The target was pyrroloquinoline quinone biosynthesis protein PqqD from Alphaproteobacteria.

Target sequence: MIGATSQPRLARGVRLQADRVRGGFNLLAPEHVLRVNASSVAILDLCDGQRSLDQIVDQLATNYAIDRDRIERDARALLDDLVARRMVEA

Starting nanobody, numbered sequentially along the chain: QVQLVESGGGVVQPGRSLRLSCAASGFTLRTSFMGWYRQAPGKQRELVAYISGRNGTARYADSVKGRFTISRDNSKNTMYLQMNSLKPEDTAVYYCARFDLWGDEPAYWGQGTQVTVSS

Computed backbone of the complex, before any changes:
Amino acid sequence: MIGATSQPRLARGVRLQADRVRGGFNLLAPEHVLRVNASSVAILDLCDGQRSLDQIVDQLATNYAIDRDRIERDARALLDDLVARRMVEA
Amino acid sequence: QVQLVESGGGVVQPGRSLRLSCAASGFTLRTSFMGWYRQAPGKQRELVAYISGRNGTARYADSVKGRFTISRDNSKNTMYLQMNSLKPEDTAVYYCARFDLWGDEPAYWGQGTQVTVSS
């Protein structure tokens, strides 16, 4: 479970691919590909291994003028799933 | 009412540059997730670059990285795509698009502007 002070980043060999058609994005790993949406991309763009989850959530709420509780919930759900898939390290 | 209007396309020789513009109305670009797509003849539309949020985070497709630069002028509510070192494979109709952050695809599209790179 990722916590407020966790400092997530993409695992080694994992990257976002920006050339997916029709609004889709791909998260590329050595052995598989996962489709992600625009909010997931916005979250992962801030996962640099130095920002805490709390800082990521604060910045997202400001960057897009959106409800902090909504984006915190979505960020935790996304990052917990990607940690379980070994695509994010925290 | 949301509108996106592209301009700046044309016919150019390989190695030359073009700058595309996307004039936006009905919403504020600064806090939006915006992208440039292109569609070559007989191919699916593909994402070229995006710029998103107040901080202006930008990312590029591998095929254009180092050659193309996405930017915006928030005072003019306009997004740009600077295309340098153009190649024939960059020939396409270029579209600007606005993403719905919570949806699976862009919610609004421009009409497109043709870019043709040939000798």

All structures were predicted, and every effect on binding was judged from a model's assessment of the interface rather than measured.

The first variant, S52→A in CDR2, was predicted to bind better and became the working design. The serine had both hydrogen-bonded to target Y64 and rested against it, whereas alanine kept only the packing. Apparently a small nonpolar group suited this spot better than a hydroxyl.

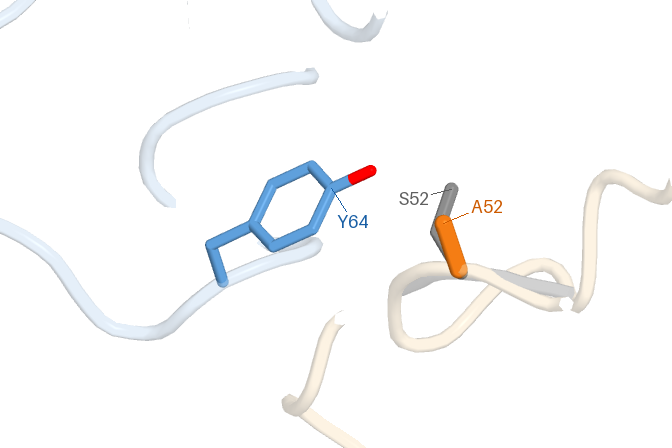
S52→A beside target Y64, with the old side chain in gray, the new one in orange and the target in blue. Only one of the repeated predictions is pictured each time, with dashes for its possible hydrogen bonds; a bond that most other predictions lack is treated as absent in the text.

Combining T31→I and F33→I in CDR1 with F99→W in CDR3 was strongly disfavored by the calculation. Binder F33 had spanned target F25, A38, V41 and Y64, but isoleucine reached only A38 and Y64. Position 31 loosened from target Y64 and A65, and binder L101 lost target A38, while W99 kept its predecessor's partners. I suspected the missing ring at 33, although the edits were not separated.

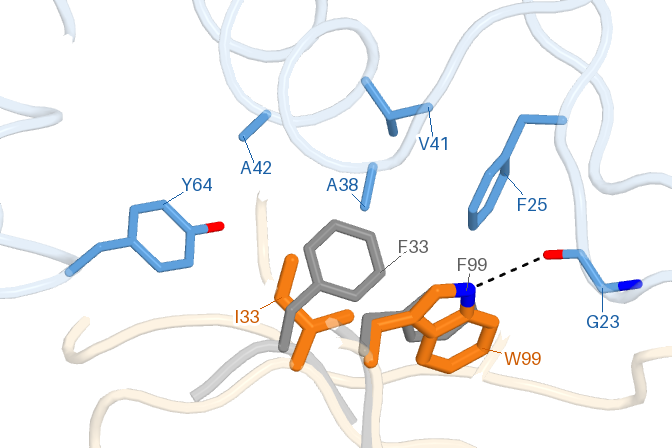
F33→I and F99→W with target F25, A38, V41 and Y64.

Two CDR3 edits, D100→Y and G103→Y, were expected to reduce affinity sharply. Both original residues had only grazed the target around A38. Binder Y100 found no stable partner, and Y103 merely brushed target I66 and R70, so the loop seemed to have gained bulk without useful packing.

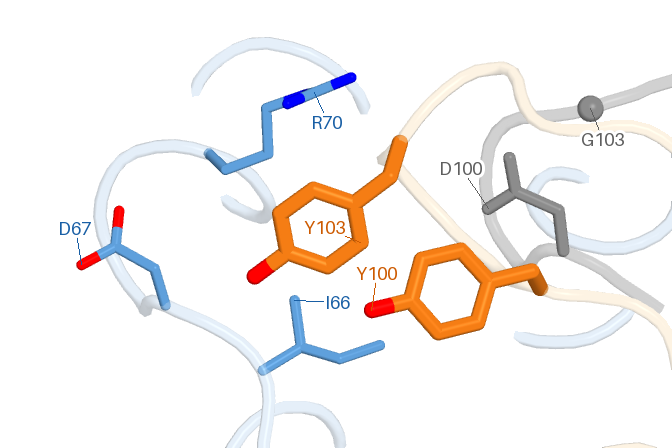
D100→Y and G103→Y with target I66, D67 and R70, the old binder overlaid on the new pose.

On its own, T31→I left predicted binding about the same and was not kept. Isoleucine lay against target Y64 and A65, as threonine had, so this edit alone could not account for the earlier triple variant's decline.

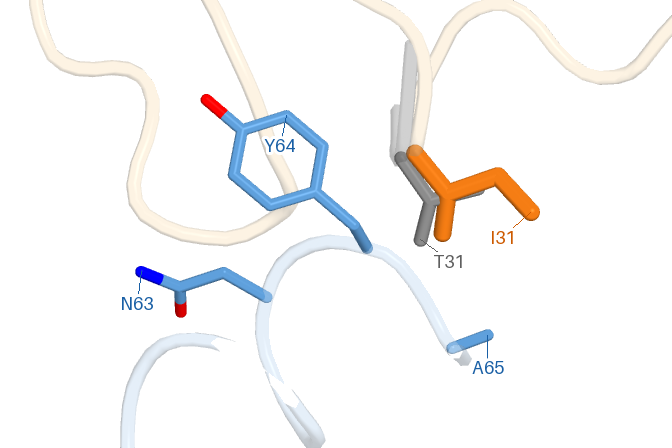
T31→I beside target N63, Y64 and A65.

With N55→H and R59→E in CDR2, the nanobody was much less likely to bind, by the model. Binder N55 had touched target N63, and R59 had formed a salt bridge with target D45. The variant could not be placed reliably, but putting a carboxylate opposite that aspartate was a plausible cause.

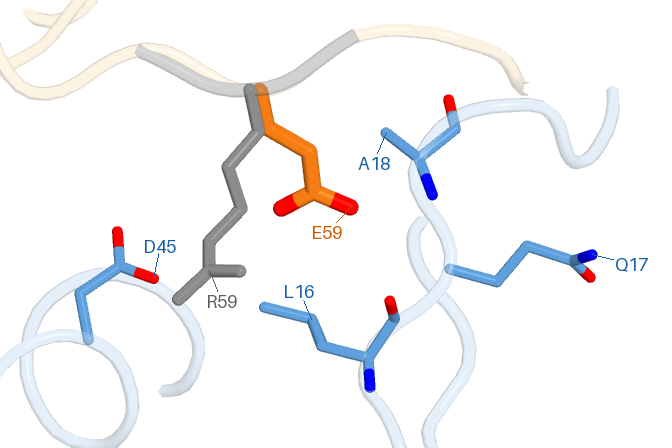
R59→E with target L16, Q17, A18 and D45, overlaid on the earlier design's pose.

The CDR3 edit W102→Y was predicted to weaken binding. Tyrosine preserved the hydrogen bond to target D74 and the contact with R70, but traded target I66 for S39. The larger indole probably covered this partly hydrophobic patch better.

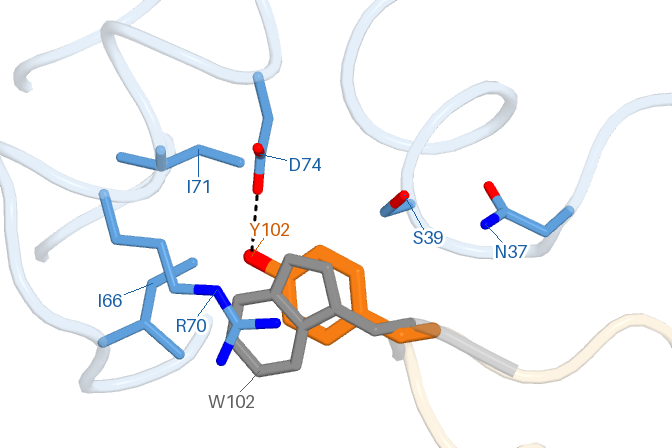
W102→Y among target S39, I66, R70 and D74.

Pairing T31→I with E105→L in CDR3 was favored by the calculation, and both edits entered the working design. Position 31 still lay against target Y64 and A65. Binder E105 had scarcely reached target R22, whereas leucine settled against target G23, where the lack of a side chain can allow close packing on the backbone. Since T31→I alone had been neutral, the leucine was the likely source of the gain.

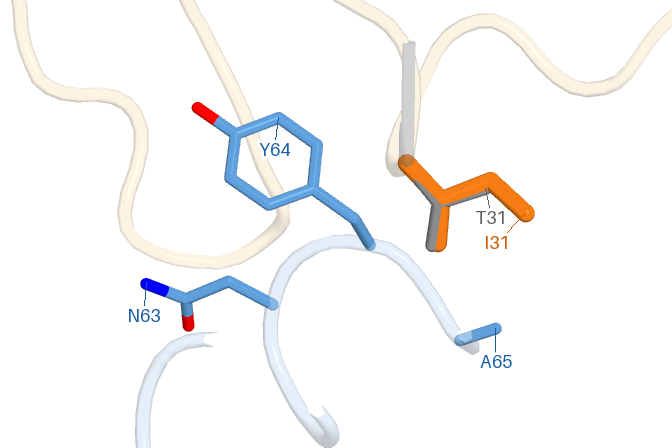
T31→I with target N63, Y64 and A65.

A variant carrying R30→I in CDR1 and N55→T in CDR2 was predicted to bind worse. Position 30 only skimmed target N63 with either side chain. Binder T55 still hydrogen-bonded to that asparagine but no longer packed against it. Elsewhere, binder R54 picked up target T62 and binder I31 lost target A65. Poorer packing at 55 may have contributed.

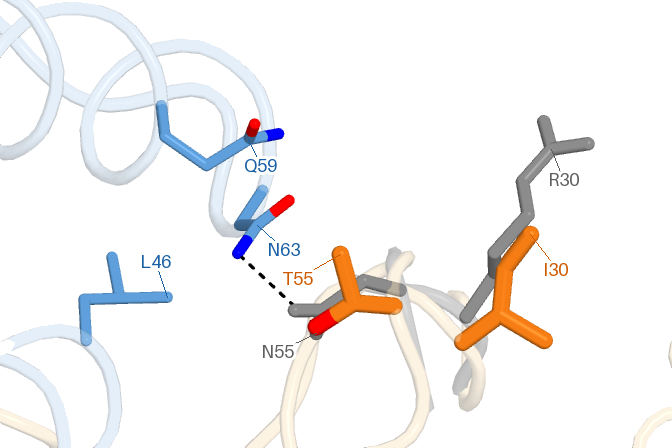
R30→I and N55→T with target L46, Q59 and N63.

Together, N55→D and T57→I in CDR2 and D104→E in CDR3 were expected to enhance affinity, and all three were carried forward. Binder D55 retained both the packing and the hydrogen bond with target N63 and added a hydrogen bond to target Q59. Isoleucine at 57 touched target D45, as threonine had. The longer E104 kept the salt bridge to target R35 and the contact with N37, and now also lay along the arginine. These additions apparently outweighed the contacts lost by binder I31, L101 and W102, with target A65, A38 and I66 respectively, though no single edit could be credited.

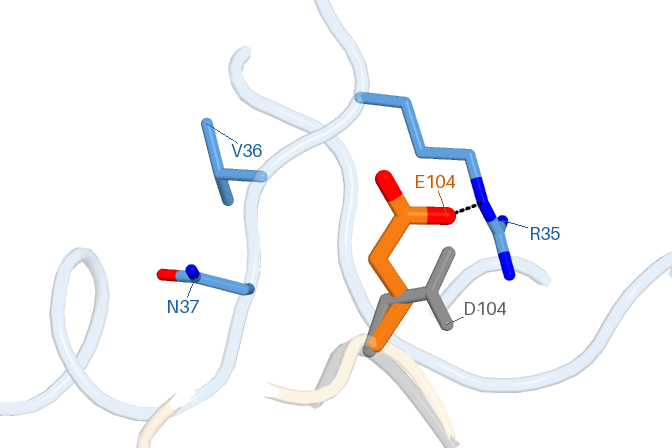
D104→E beside target R35, V36 and N37.

R30→I combined with F99→W was predicted to strengthen binding, and the pair joined the working design. Binder I30 stayed at the fringe of target N63, W99 covered target F25 and A38 as phenylalanine had, and binder L101 regained A38. The larger ring may have filled this hydrophobic site more fully, but the contacts did not establish which edit mattered. Both had appeared in disfavored variants, which cast more suspicion on their earlier companions F33→I and N55→T.

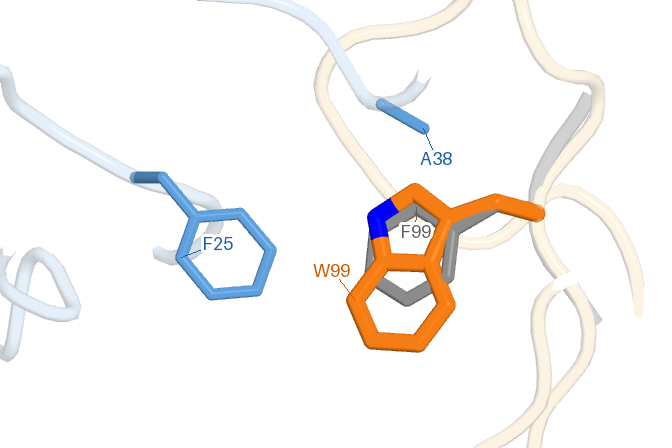
F99→W against target F25 and A38.

The calculation heavily disfavored G53→I with I57→K in CDR2. Binder G53 had sat at the edge of target N63 and Y64, while I57 by now touched both D45 and L46 on a target helix. No dependable pose emerged. Isoleucine may have crowded the loop at 53, or lysine may have sacrificed nonpolar packing despite the nearby acid.

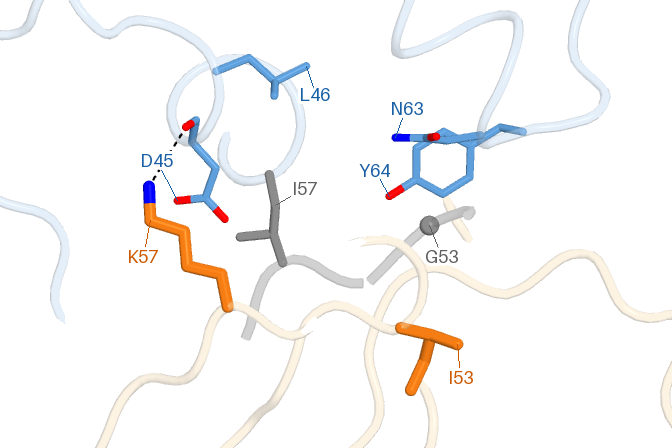
G53→I and I57→K with target D45, L46, N63 and Y64.

G53→F plus E104→R was predicted to bind far worse. Binder E104 had been paired with target R35, so arginine would have brought like charges together, while phenylalanine again put bulk in place of the CDR2 glycine. Either could have been responsible, and the variant's position on the target was too uncertain to tell.

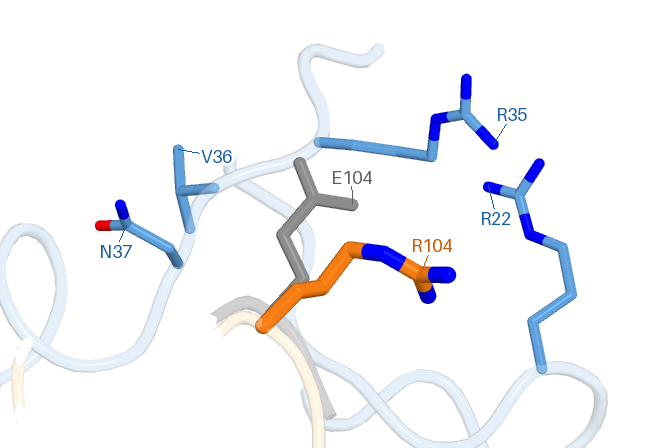
E104→R near target R22, R35, V36 and N37.

The single edit F33→Y made binding much less likely, by the model. In the working design, this phenylalanine sat among target F25, A38 and V41. The tyrosine variant gave no trustworthy pose, but my reading was that this nonpolar patch had little room for a hydroxyl or made it costly to bury.

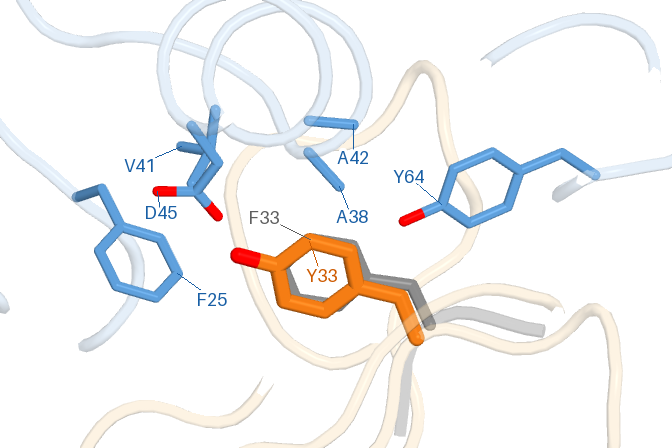
F33→Y among target F25, A38, V41 and Y64.

A large loss of affinity was expected from R54→N in CDR2 with L105→R in CDR3. Binder R54 had held target N63 through packing and a main-chain hydrogen bond, and L105 had covered target G23. The new contacts could not be read with confidence, though a shorter side chain at 54 or a charge at 105 could each have disturbed the packing.

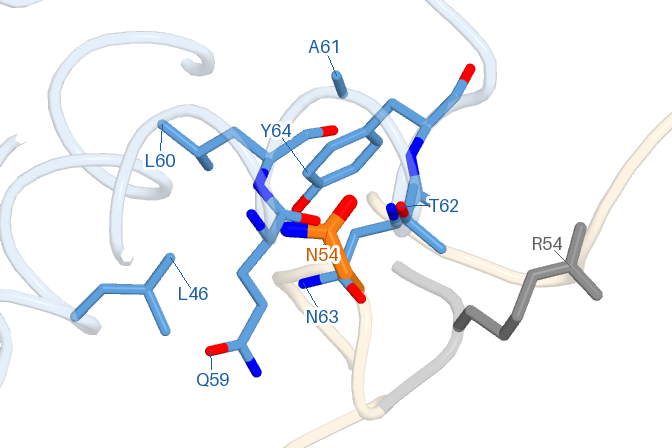
R54→N near target T62, N63 and Y64, overlaid on the earlier design's pose.

R54→T together with G103→S was predicted to weaken binding greatly. Yet binder T54 kept the packing and main-chain hydrogen bond with target N63 and even gained a further hydrogen bond to it. Serine at 103 preserved the backbone bond that glycine by then made to target A38. The contacts did not explain this result.

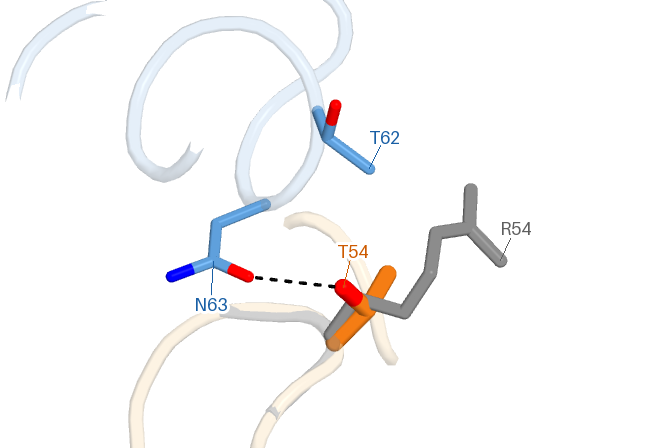
R54→T beside target T62 and N63.

In CDR3, L101→D with G103→R was strongly disfavored by the calculation. Binder L101 had made main-chain hydrogen bonds to target A38 and S39 while nestling against both and Y64, and G103 had also bonded to the A38 backbone. The model found no convincing placement for the variant. Burying an aspartate at the leucine's site, or forcing an arginine into the glycine's, could have disrupted that close backbone pairing.

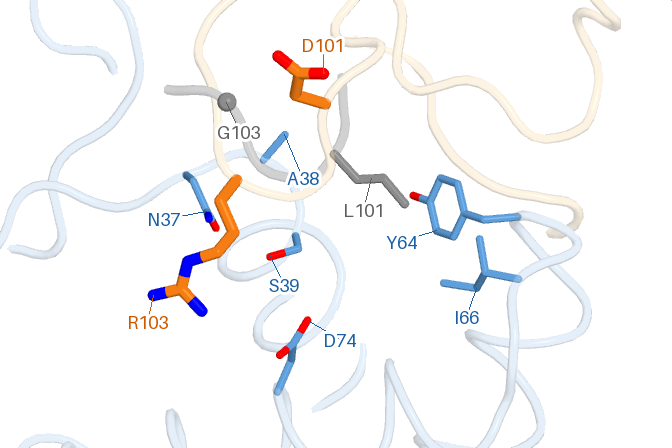
L101→D and G103→R with target N37, A38, S39 and Y64, overlaid on the earlier design's pose.

The best design overall carried R30→I, T31→I, S52→A, N55→D, T57→I, F99→W, D104→E and E105→L. It was predicted to bind far better than the starting nanobody, and its interface was modelled with confidence.

Final sequence: QVQLVESGGGVVQPGRSLRLSCAASGFTLIISFMGWYRQAPGKQRELVAYIAGRDGIARYADSVKGRFTISRDNSKNTMYLQMNSLKPEDTAVYYCARWDLWGELPAYWGQGTQVTVSS

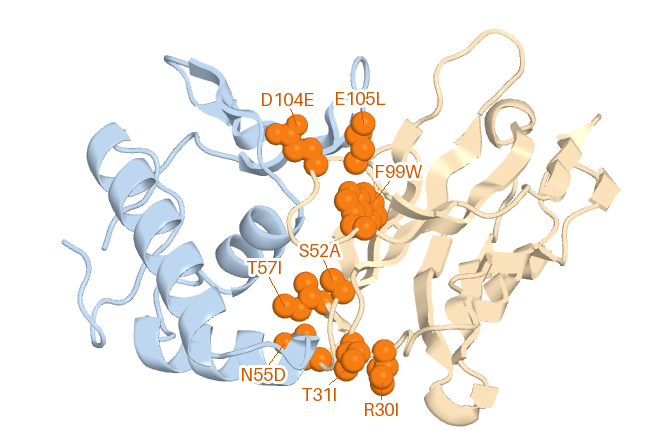
The final complex, with the target in pale blue, the binder in pale orange and the side chains that differ from the start as orange spheres.

Taken together, the predictions favored a binder that covered target F25, A38 and V41 with aromatic rings: phenylalanine specifically at 33, supported by Y50 and a large ring at 99. Around target Y64, the preferred design placed a small alanine at 52 and leucine at 101, with either threonine or isoleucine tolerated at 31. Its CDR3 paired with the backbone of target A38 and S39 through L101 and G103, set tryptophan at 102 against target R70 and D74, and laid a nonpolar side chain at 105 over target G23.

The favored polar contacts were binder R59 with target D45, binder E104 with target R35, framework E46 with target R20, and binder R54 and D55 around target N63. The predictions argued directly against tyrosine at 33 or 102. On the less certain evidence of combined edits, they also argued against removing the ring at 33, reversing the charge at 59 or 104, shortening R54, putting a charge at 57 or 101 or an arginine at 105, and replacing the glycines at 53 and 103.